Designing an antibody Fv against SoxS

The binder covers a mostly helical surface of SoxS, a protein from Hyphomicrobiales, where acidic and basic side chains lie among nonpolar ones. Everything said here about binding, structures and outcomes alike, is computed rather than measured.

Target sequence: MFHSRSCPWCAAWDRDIGPVYGKTPEGRLLTLRRVDADRSTDGGVRLSRPVDVTPTFVIVACGREVGRITGYPGEDHFWGLLGIEIERLRTTLATKC

Starting design: VH: EVQLQESGPSLVKPSQTLSLTCSVTGDSIKIFEYSWIRKFPGNKLEYMGYINYSDSTYYHPSLKSRISITRDTSKNQYYLQLNSVTTEDTATYYCARGRLSYWGQGTSVTVSS VL: DIVLTQSPATLSVTPGDSVSLSCRASQSVREVLHWYQQKSHESPRLLIKYADHRESGIPSRFSGSGSGTDFTLSINSVETEDFGMYFCQQDEELPYTFGGGTKLEIK

Here is the predicted structure of the unmutated complex.
């Protein structure tokens, strides 16, 4: 999760998703790492394109971006979009580096 | 505001097929998973199955020989089909979205000759 | 299938009392256990998700606790609108299952 200070949608995600994320099957599959976008442009990840919106959720496998959710569209929409990315990436996420 | 509404017959004869529709308003169904749940007389709830955004389905093992869940994104609707019903299928049927945070109002179905 | 056992089956209380409802799973569901309220002639309403996280719009008198196999729903100072059925539900493992329910009724 790329985040910044004074980011209302980052705060909304932290309220809605943050408390439960690690308890979910999605959160156990995709461990959350936070990146301060004001201090790092790539968070040590080989990005497919720059992160220019916060929040941005970059899905990483083997040090590279394999998927992305740009912005936070609300709780149920976030879970929907994440589920779509996980299904699309199922084989990629199961592959060992 | 998302709203889910079940519709279909309230009475079905044994051995016939139960067909129900879930109509969704206030949001597109394209990116969500939708479920069917039923509540038997005596307050027992059973999770029947789901259909997701890619038309992949899950069915409860006890029902998988006679259940079908489908959708039509152009009509913003989900469908339940339950074949070869018996009086034991008498229940209130609910559709629900995703993590079961949005439920329809339910539709009562009686299976009787 | 994971069996969820709720106790007591019925709980008779006076408004203002504080109560606890129990849900026990036949095997661990981690924290993936949710609580629903269903009043007469209404659909189920999500109260608590992932054992202890209150759904938006749910009064603070509702709280949840537990992990693994043993879970509790607590209601501080029951109000008249709280009477009805309470169900726990797990979605850690398919098929998803519900508890048999606890009826909260006026004494």
């Amino acid at each position: 999760m790329f985040h910044s200070r004074s980011c209302p949608w980052c705060a909304a995600w932290d309220r809605d998703i943050g408390p439960v994320y690690g308890k979910t099957p999605e959160g156990r599959l995709l461990t959350l790492r936070r990146v301060d976008a004001d201090r790092s442009t790539d968070g040590g990840v080989r990005l497919s394109r720059p992160v220019d919106v916060t929040p941005t959720f970059v899905i990483v496998a083997c040090g590279r971006e394999v998927g992305r959710i740009t912005g936070y569209p609300g709780e149920d929409h976030f879970w929907g979009l994440l589920g779509i990315e996980i299904e699309r990436l199922r084989t990629t996420l199961a592959t060992k580096c | 505001e998302v709203q889910l509404q079940e519709s279909g017959p309230s009475l079905v004869k044994p051995s016939q097929t139960l067909s129900l529709t879930c109509s969704v308003t206030g949001d597109s169904i394209k990116i969500f998973e939708y479920s069917w749940i039923r509540k038997f007389p005596g307050n027992k709830l059973e999770y029947m199955g789901y259909i997701n955004y890619s038309d992949s389905t899950y069915y409860h093992p006890s029902l998988k020989s006679r259940i079908s869940i489908t959708r039509d994104t152009s009509k913003n609707q989900y469908y339940l089909q339950l074949n070869s019903v018996t009086t034991e299928d008498t229940a209130t049927y609910y559709c629900a979205r995703g993590r079961l945070s949005y439920w329809g109002q339910g539709t009562s179905v009686t299976v009787s000759s | 299938d994971i069996v969820l056992t709720q106790s007591p089956a019925t709980l008779s209380v006076t408004p203002g009392d504080s109560v606890s409802l129990s849900c026990r799973a036949s095997q661990s569901v981690r924290e993936v256990l949710h609580w629903y309220q269903q009043k007469s002639h209404e659909s189920p309403r999500l109260l608590i998700k992932y054992a202890d996280h209150r759904e938006s719009g749910i009064p603070s008198r509702f709280s949840g606790s537990g992990s693994g196999t043993d879970f509790t729903l607590s209601i501080n100072s029951v109000e008249t609108e709280d009477f009805g059925m309470y169900f726990c539900q797990q979605d850690e493992e398919l098929p998803y299952t519900f508890g048999g329910g606890t009826k909260l009724e006026i004494k």

The binder is an antibody Fv. HC and LC mark its heavy and light chain residues, and residues without a prefix belong to SoxS. Numbering is sequential along each chain. Each step makes substitutions in the current lead, the best design so far.

1. What do HC F32S, HC R99H and LC Y50F do to the starting design? HC F32 in CDR-H1 rests on D76 and H77. HC R99 in CDR-H3 forms a salt bridge with E26 and lies against W79. LC Y50 in CDR-L2 covers V20, K23 and T24, with a backbone hydrogen bond to K23. Prediction: Computed binding goes down sharply. The variant cannot be placed reliably on SoxS. Shorter side chains at the two HC sites may give up packing and charge pairing, but their effects cannot be separated.

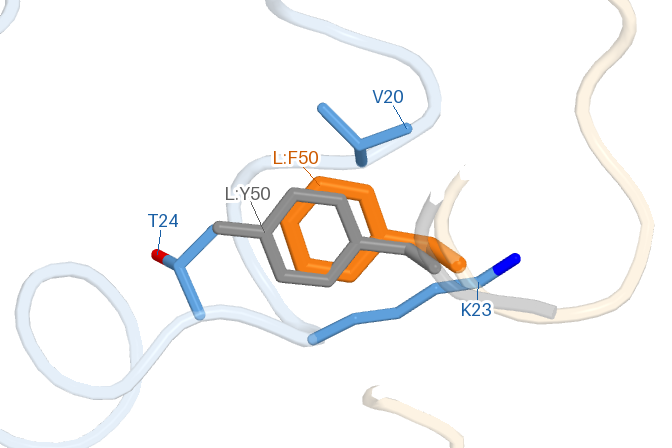
LC Y50F is shown with the old side chain gray, the new one orange, and target residues V20, K23 and T24 blue. The close-ups each come from a single predicted structure, whose polar contacts are dashed; some don't hold up in repeat predictions, and the text doesn't count them.

2. How does the design fare with HC F32L, HC S101Y and LC Y50N? These replace the rings lying on D76 and H77 and on V20, K23 and T24, along with a CDR-H3 serine that grazes D76. Prediction: It is far less likely to bind, by the model. No dependable pose emerges, so the loss of two broad aromatic surfaces is only a possible cause.

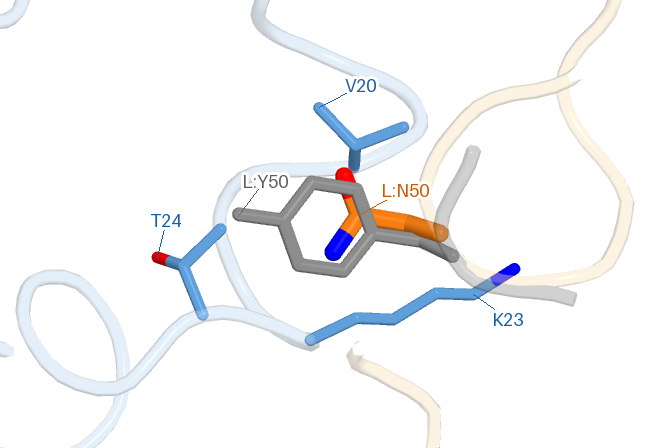
LC Y50N is shown beside target V20, K23 and T24.

3. What follows from HC Y53E, HC R99D and HC S101N? HC Y53 in CDR-H2 lies along G83, I84 and E87 and hydrogen bonds to the G83 backbone. HC R99 pairs with E26, and HC S101 brushes D76. Prediction: The variant scores far below the current lead. Its placement is uncertain, but new acids at sites facing E87 and E26 would plausibly be repelled.

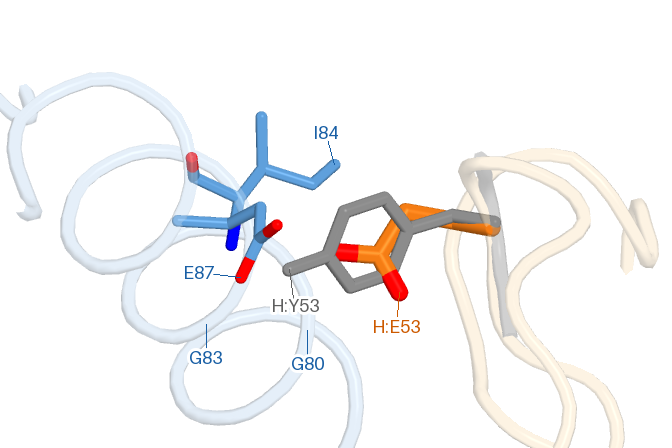
HC Y53E is overlaid on the earlier pose, with target G80, G83, I84 and E87.

4. What happens when CDR-H3 takes HC R99K, HC S101R and HC Y102V? The old arginine meets E26 and W79, while the serine and tyrosine only skim D76. Prediction: Computed binding goes up, and this variant becomes the current lead. HC K99 keeps both contacts, HC R101 adds a salt bridge to D76, and HC V102 stays marginal. Extra positive charge beside an acid may help, though no single substitution can take the credit.

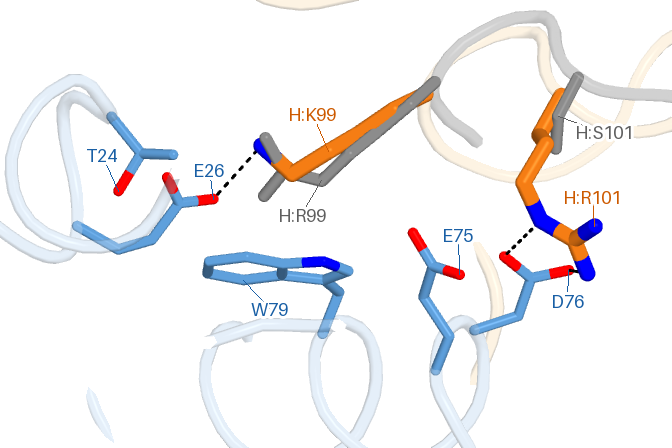
HC R99K and HC S101R appear with target T24, E26, E75, D76 and W79.

5. Where do HC I31P, HC K99R and HC R101I leave the design? HC I31 in CDR-H1 nestles against H77, L81 and I84, and the two basic residues pair with E26 and D76, respectively. Prediction: Expected affinity is much lower. HC P31 just reaches G80 and I84, HC I101 cannot form the D76 bridge, and HC R99 retains E26 and W79. Proline may cost packing and constrain the loop, while isoleucine may suit the acidic neighbor poorly.

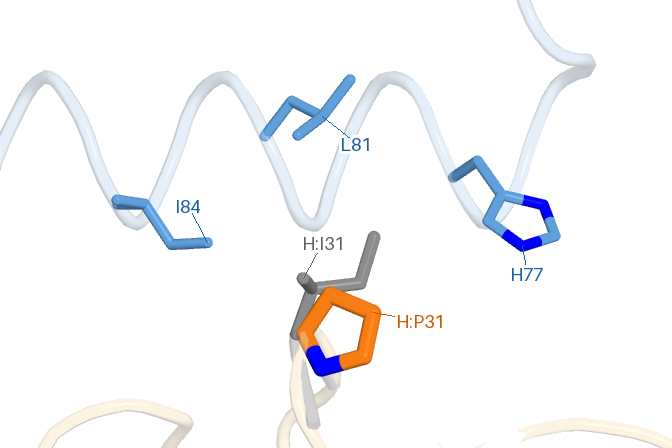
HC I31P is drawn with target H77, L81 and I84.

6. What is the effect of HC F32H, HC N52S and LC Y50F? HC F32 sits on D76 and H77, HC N52 in CDR-H2 lightly touches E87, and LC Y50 covers V20, K23 and T24. Prediction: This design scores below the current lead. Both new rings keep the old contacts, including the backbone hydrogen bond with K23, and HC S52 loses only a faint touch. The contacts do not explain the drop well.

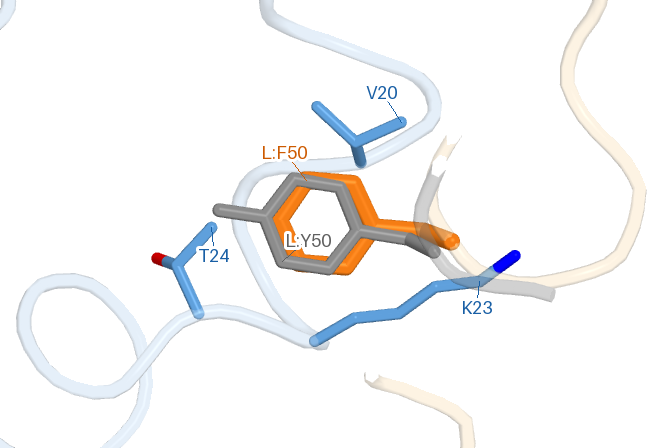
LC Y50F appears alongside target V20, K23 and T24.

7. How do HC S54Y, LC V32K and LC Y50L compare with the current lead? HC S54 in CDR-H2 hydrogen bonds to E87, LC V32 in CDR-L1 grazes K23 and R28, and LC Y50 spans V20, K23 and T24. Prediction: By the model, binding is much less likely. With no trustworthy pose, the reasons are tentative: lysine brings positive charge near two basic residues, tyrosine may crowd E87, and leucine lacks a flat ring.

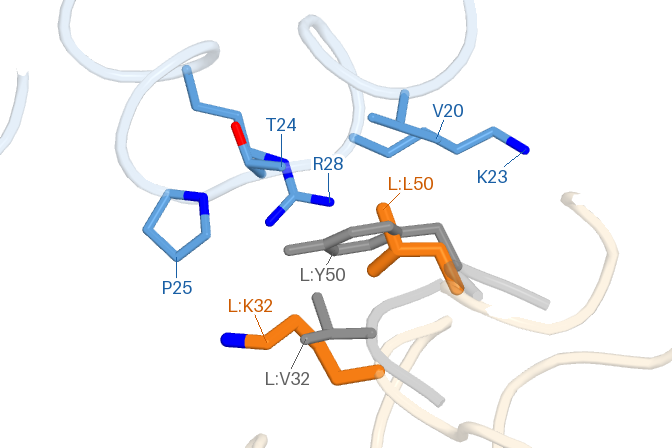
LC Y50L and LC V32K are shown with target V20, K23, T24, P25 and R28.

8. What comes of HC I31A, HC N52D and HC Y53L? In the current lead, HC I31 contacts H77, L81 and I84, HC N52 brushes E87, and HC Y53 lies on I84 and E87, hydrogen bonding to the latter. Prediction: Computed binding is about unchanged, and the current lead stays. HC A31 keeps only H77, HC D52 skims I84, and HC L53 rests on G80 and I84. The hydrogen bond from HC D27 to H77 disappears, while LC V32 gains contact with P25. New packing may offset the losses.

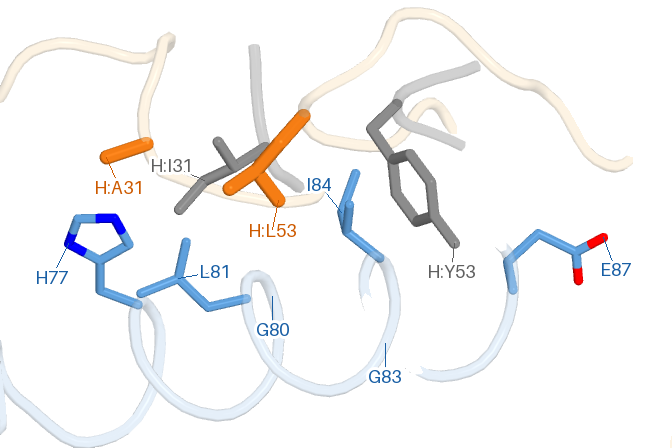
HC Y53L and HC I31A appear with target H77, G80, L81, G83, I84 and E87.

9. How does the design respond to HC Y53F, HC R101S and LC D91S? HC Y53 contacts I84 and hydrogen bonds to E87, HC R101 bridges to D76, and LC D91 in CDR-L3 has no lasting contact. Prediction: It scores above the current lead and replaces it. HC F53 lies across G83, I84 and E87, HC S101 hardly reaches D76, and LC S91 remains unengaged. The lost bridge and hydrogen bond therefore seem dispensable. The gain might come from ring packing or an indirect effect of removing the LC acid.

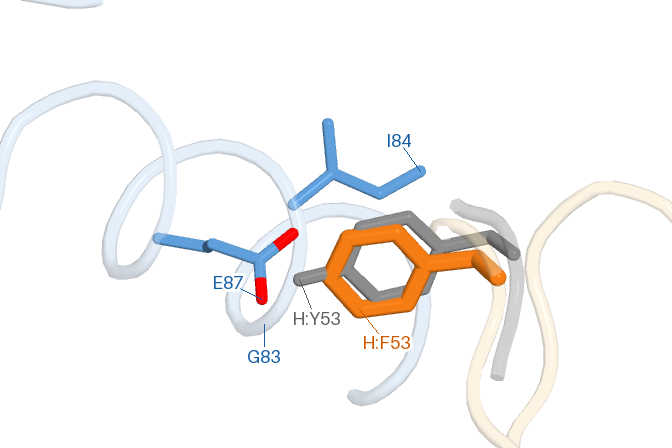
HC Y53F is drawn beside target G83, I84 and E87.

10. What do HC D27L, HC S54P and LC D52V bring? HC D27 in CDR-H1 hydrogen bonds to H77, HC S54 does so to E87, and LC D52 in CDR-L2 forms a salt bridge with K23. Prediction: Modelled affinity is far lower. All three polar links vanish, and HC F53 loses G83 and E87, although HC R97 gains packing against D76. The nonpolar replacements probably leave polar target groups without partners.

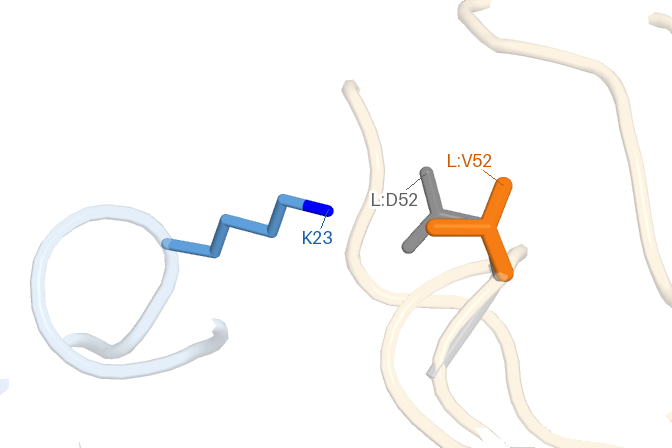
LC D52V is shown with target K23.

11. What happens with HC R97K, LC Y50L and LC D52E? HC R97 in CDR-H3 pairs with D76, LC Y50 covers V20, K23 and T24, and LC D52 pairs with K23. Prediction: Computed binding goes down steeply. Both salt bridges survive, and LC H53 gains a hydrogen bond to K23, but LC L50 loses T24 and the backbone hydrogen bond. HC contacts with H77, L81 and E87 are also lost. Preserving charge seems insufficient when side chain shapes change.

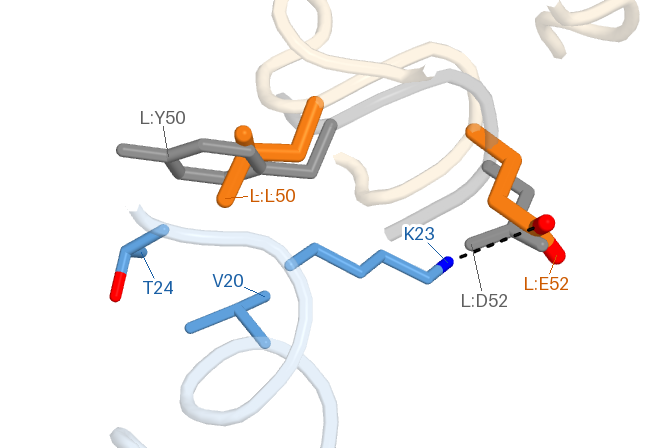
LC Y50L and LC D52E appear beside target V20, K23 and T24.

12. How do HC K99A, LC R30H and LC D52L affect the design? HC K99 meets E26 and W79, LC R30 in CDR-L1 lies against the similarly charged R28, and LC D52 pairs with K23. Prediction: The result scores far below the current lead. HC A99 and LC H30 make no stable contact, LC L52 only grazes K23, and HC S54 loses its bond to E87. Giving up two salt bridges likely outweighs the new links from LC E31 and LC H53 to K23.

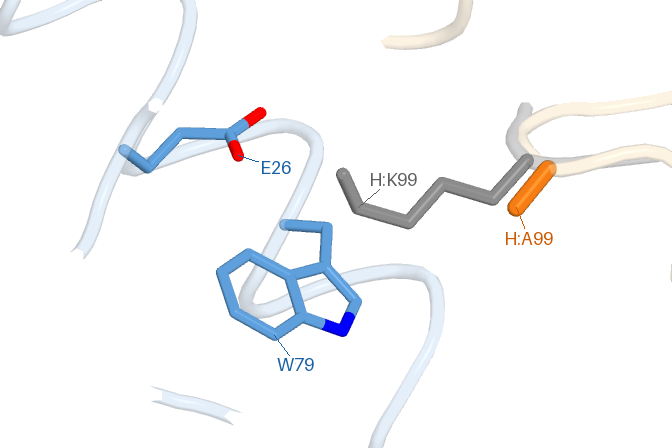
HC K99A is drawn with target E26 and W79.

13. What results from HC F53I, HC R97A and LC Y50N? HC F53 covers G83, I84 and E87, HC R97 bridges to D76, and LC Y50 sits on V20, K23 and T24. Prediction: The model finds this Fv much less likely to bind. It adopts a different pose, with HC I53 on G44, LC N50 hydrogen bonded to D38, and HC A97 unengaged. Removing three separate anchors may leave too little to hold the original orientation.

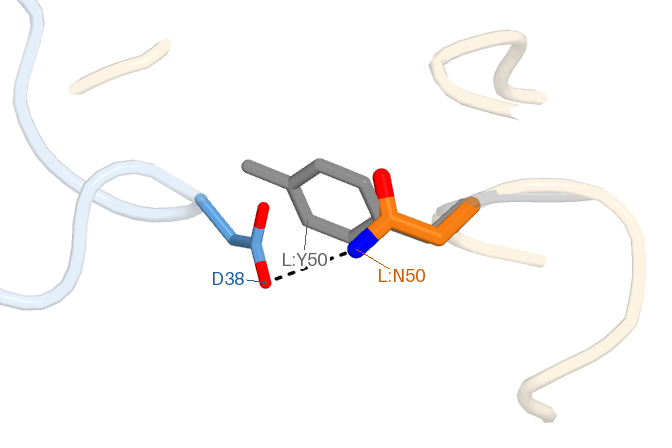
LC Y50N is shown with target D38, the earlier binder overlaid on the variant's pose.

14. Where do HC E33P, HC F53H and LC H53F take the design? HC E33 in CDR-H1 has no persistent contact, HC F53 lies on G83, I84 and E87, and LC H53 in CDR-L2 rests on P19 and V20. Prediction: Expected affinity is higher, making this the current lead. HC H53 contacts I84 and adds a hydrogen bond to E87, while LC F53 keeps P19 and V20, a nonpolar pair that may prefer phenylalanine. HC P33 has no stable contact but could influence loop shape. Any of the three may contribute.

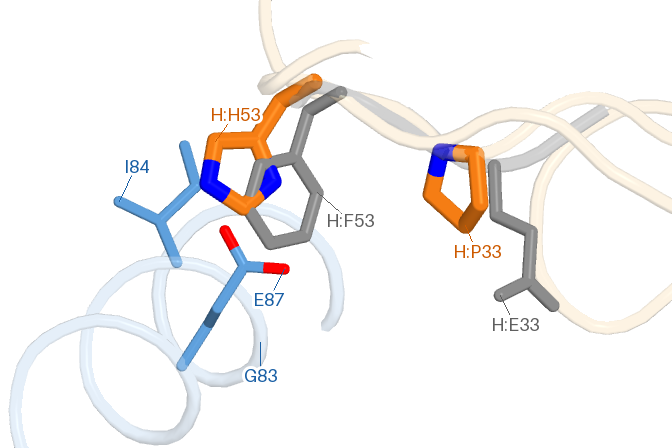
HC F53H and HC E33P appear with target G83, I84 and E87.

15. What changes with HC S54E, HC S101T and LC R30G? The serines now hydrogen bond to E87 and D76, respectively, and LC R30 lies against R28. Prediction: Computed binding goes down. HC E54 puts negative charge beside E87, and HC N52 and HC H53 lose their hydrogen bonds to that residue. HC T101 keeps its bond, LC G30 leaves R28, and LC E31 gains a salt bridge to K23. Repulsion at E87 is the likeliest cause.

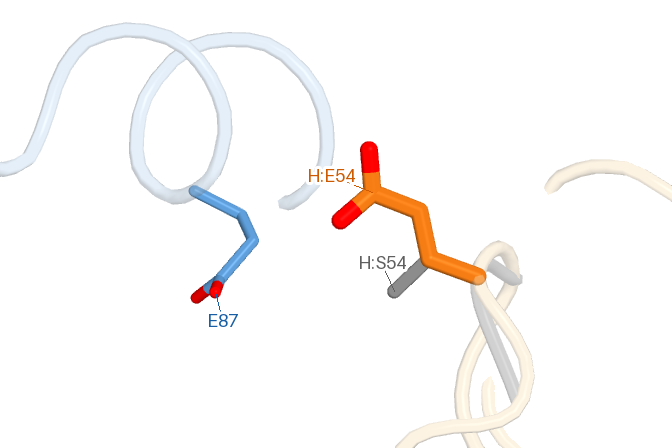
HC S54E is shown beside target E87.

The best design comes from step 14 and carries HC E33P, HC Y53H, HC R99K, HC Y102V, LC H53F and LC D91S. Its predicted affinity is far higher than that of the start, and its interface is modelled with confidence.

Final design: VH: EVQLQESGPSLVKPSQTLSLTCSVTGDSIKIFPYSWIRKFPGNKLEYMGYINHSDSTYYHPSLKSRISITRDTSKNQYYLQLNSVTTEDTATYYCARGKLSVWGQGTSVTVSS VL: DIVLTQSPATLSVTPGDSVSLSCRASQSVREVLHWYQQKSHESPRLLIKYADFRESGIPSRFSGSGSGTDFTLSINSVETEDFGMYFCQQSEELPYTFGGGTKLEIK

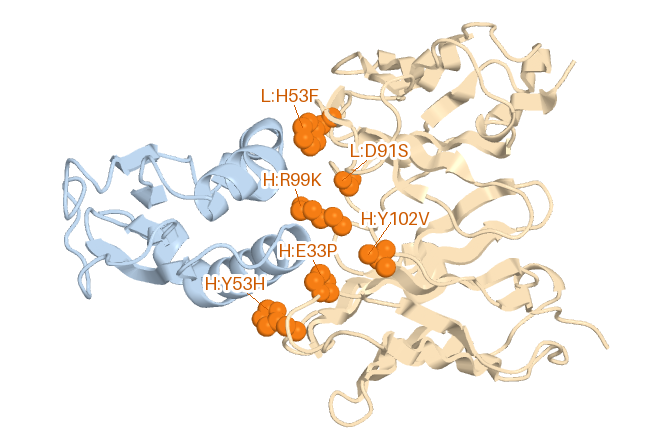
The final complex shows SoxS in pale blue and the binder in pale orange, with side chains that differ from the start as orange spheres.

What does SoxS want from a binder? Since substitutions come in groups, preferences at single positions are inferences. The predictions favor matched charges: arginine at HC 97 for D76, lysine or arginine at HC 99 for E26 and W79, and aspartate at LC 52 for K23. They favor rings against the helical surface, with tyrosine at LC 50, phenylalanine at LC 53 and HC 32, and histidine or phenylalanine at HC 53. Around E87 they favor neutral hydrogen bond donors at HC 52 to 54, while serine suffices at HC 101. HC D27 and HC I31 hold H77 and its surroundings, though those contacts can be reduced without a net predicted loss. The predictions argue against glutamate facing E87, added positive charge near K23 and R28, nonpolar replacements for the main salt bridge partners, and replacing LC Y50, since every variant that lacks it scores below the design it came from.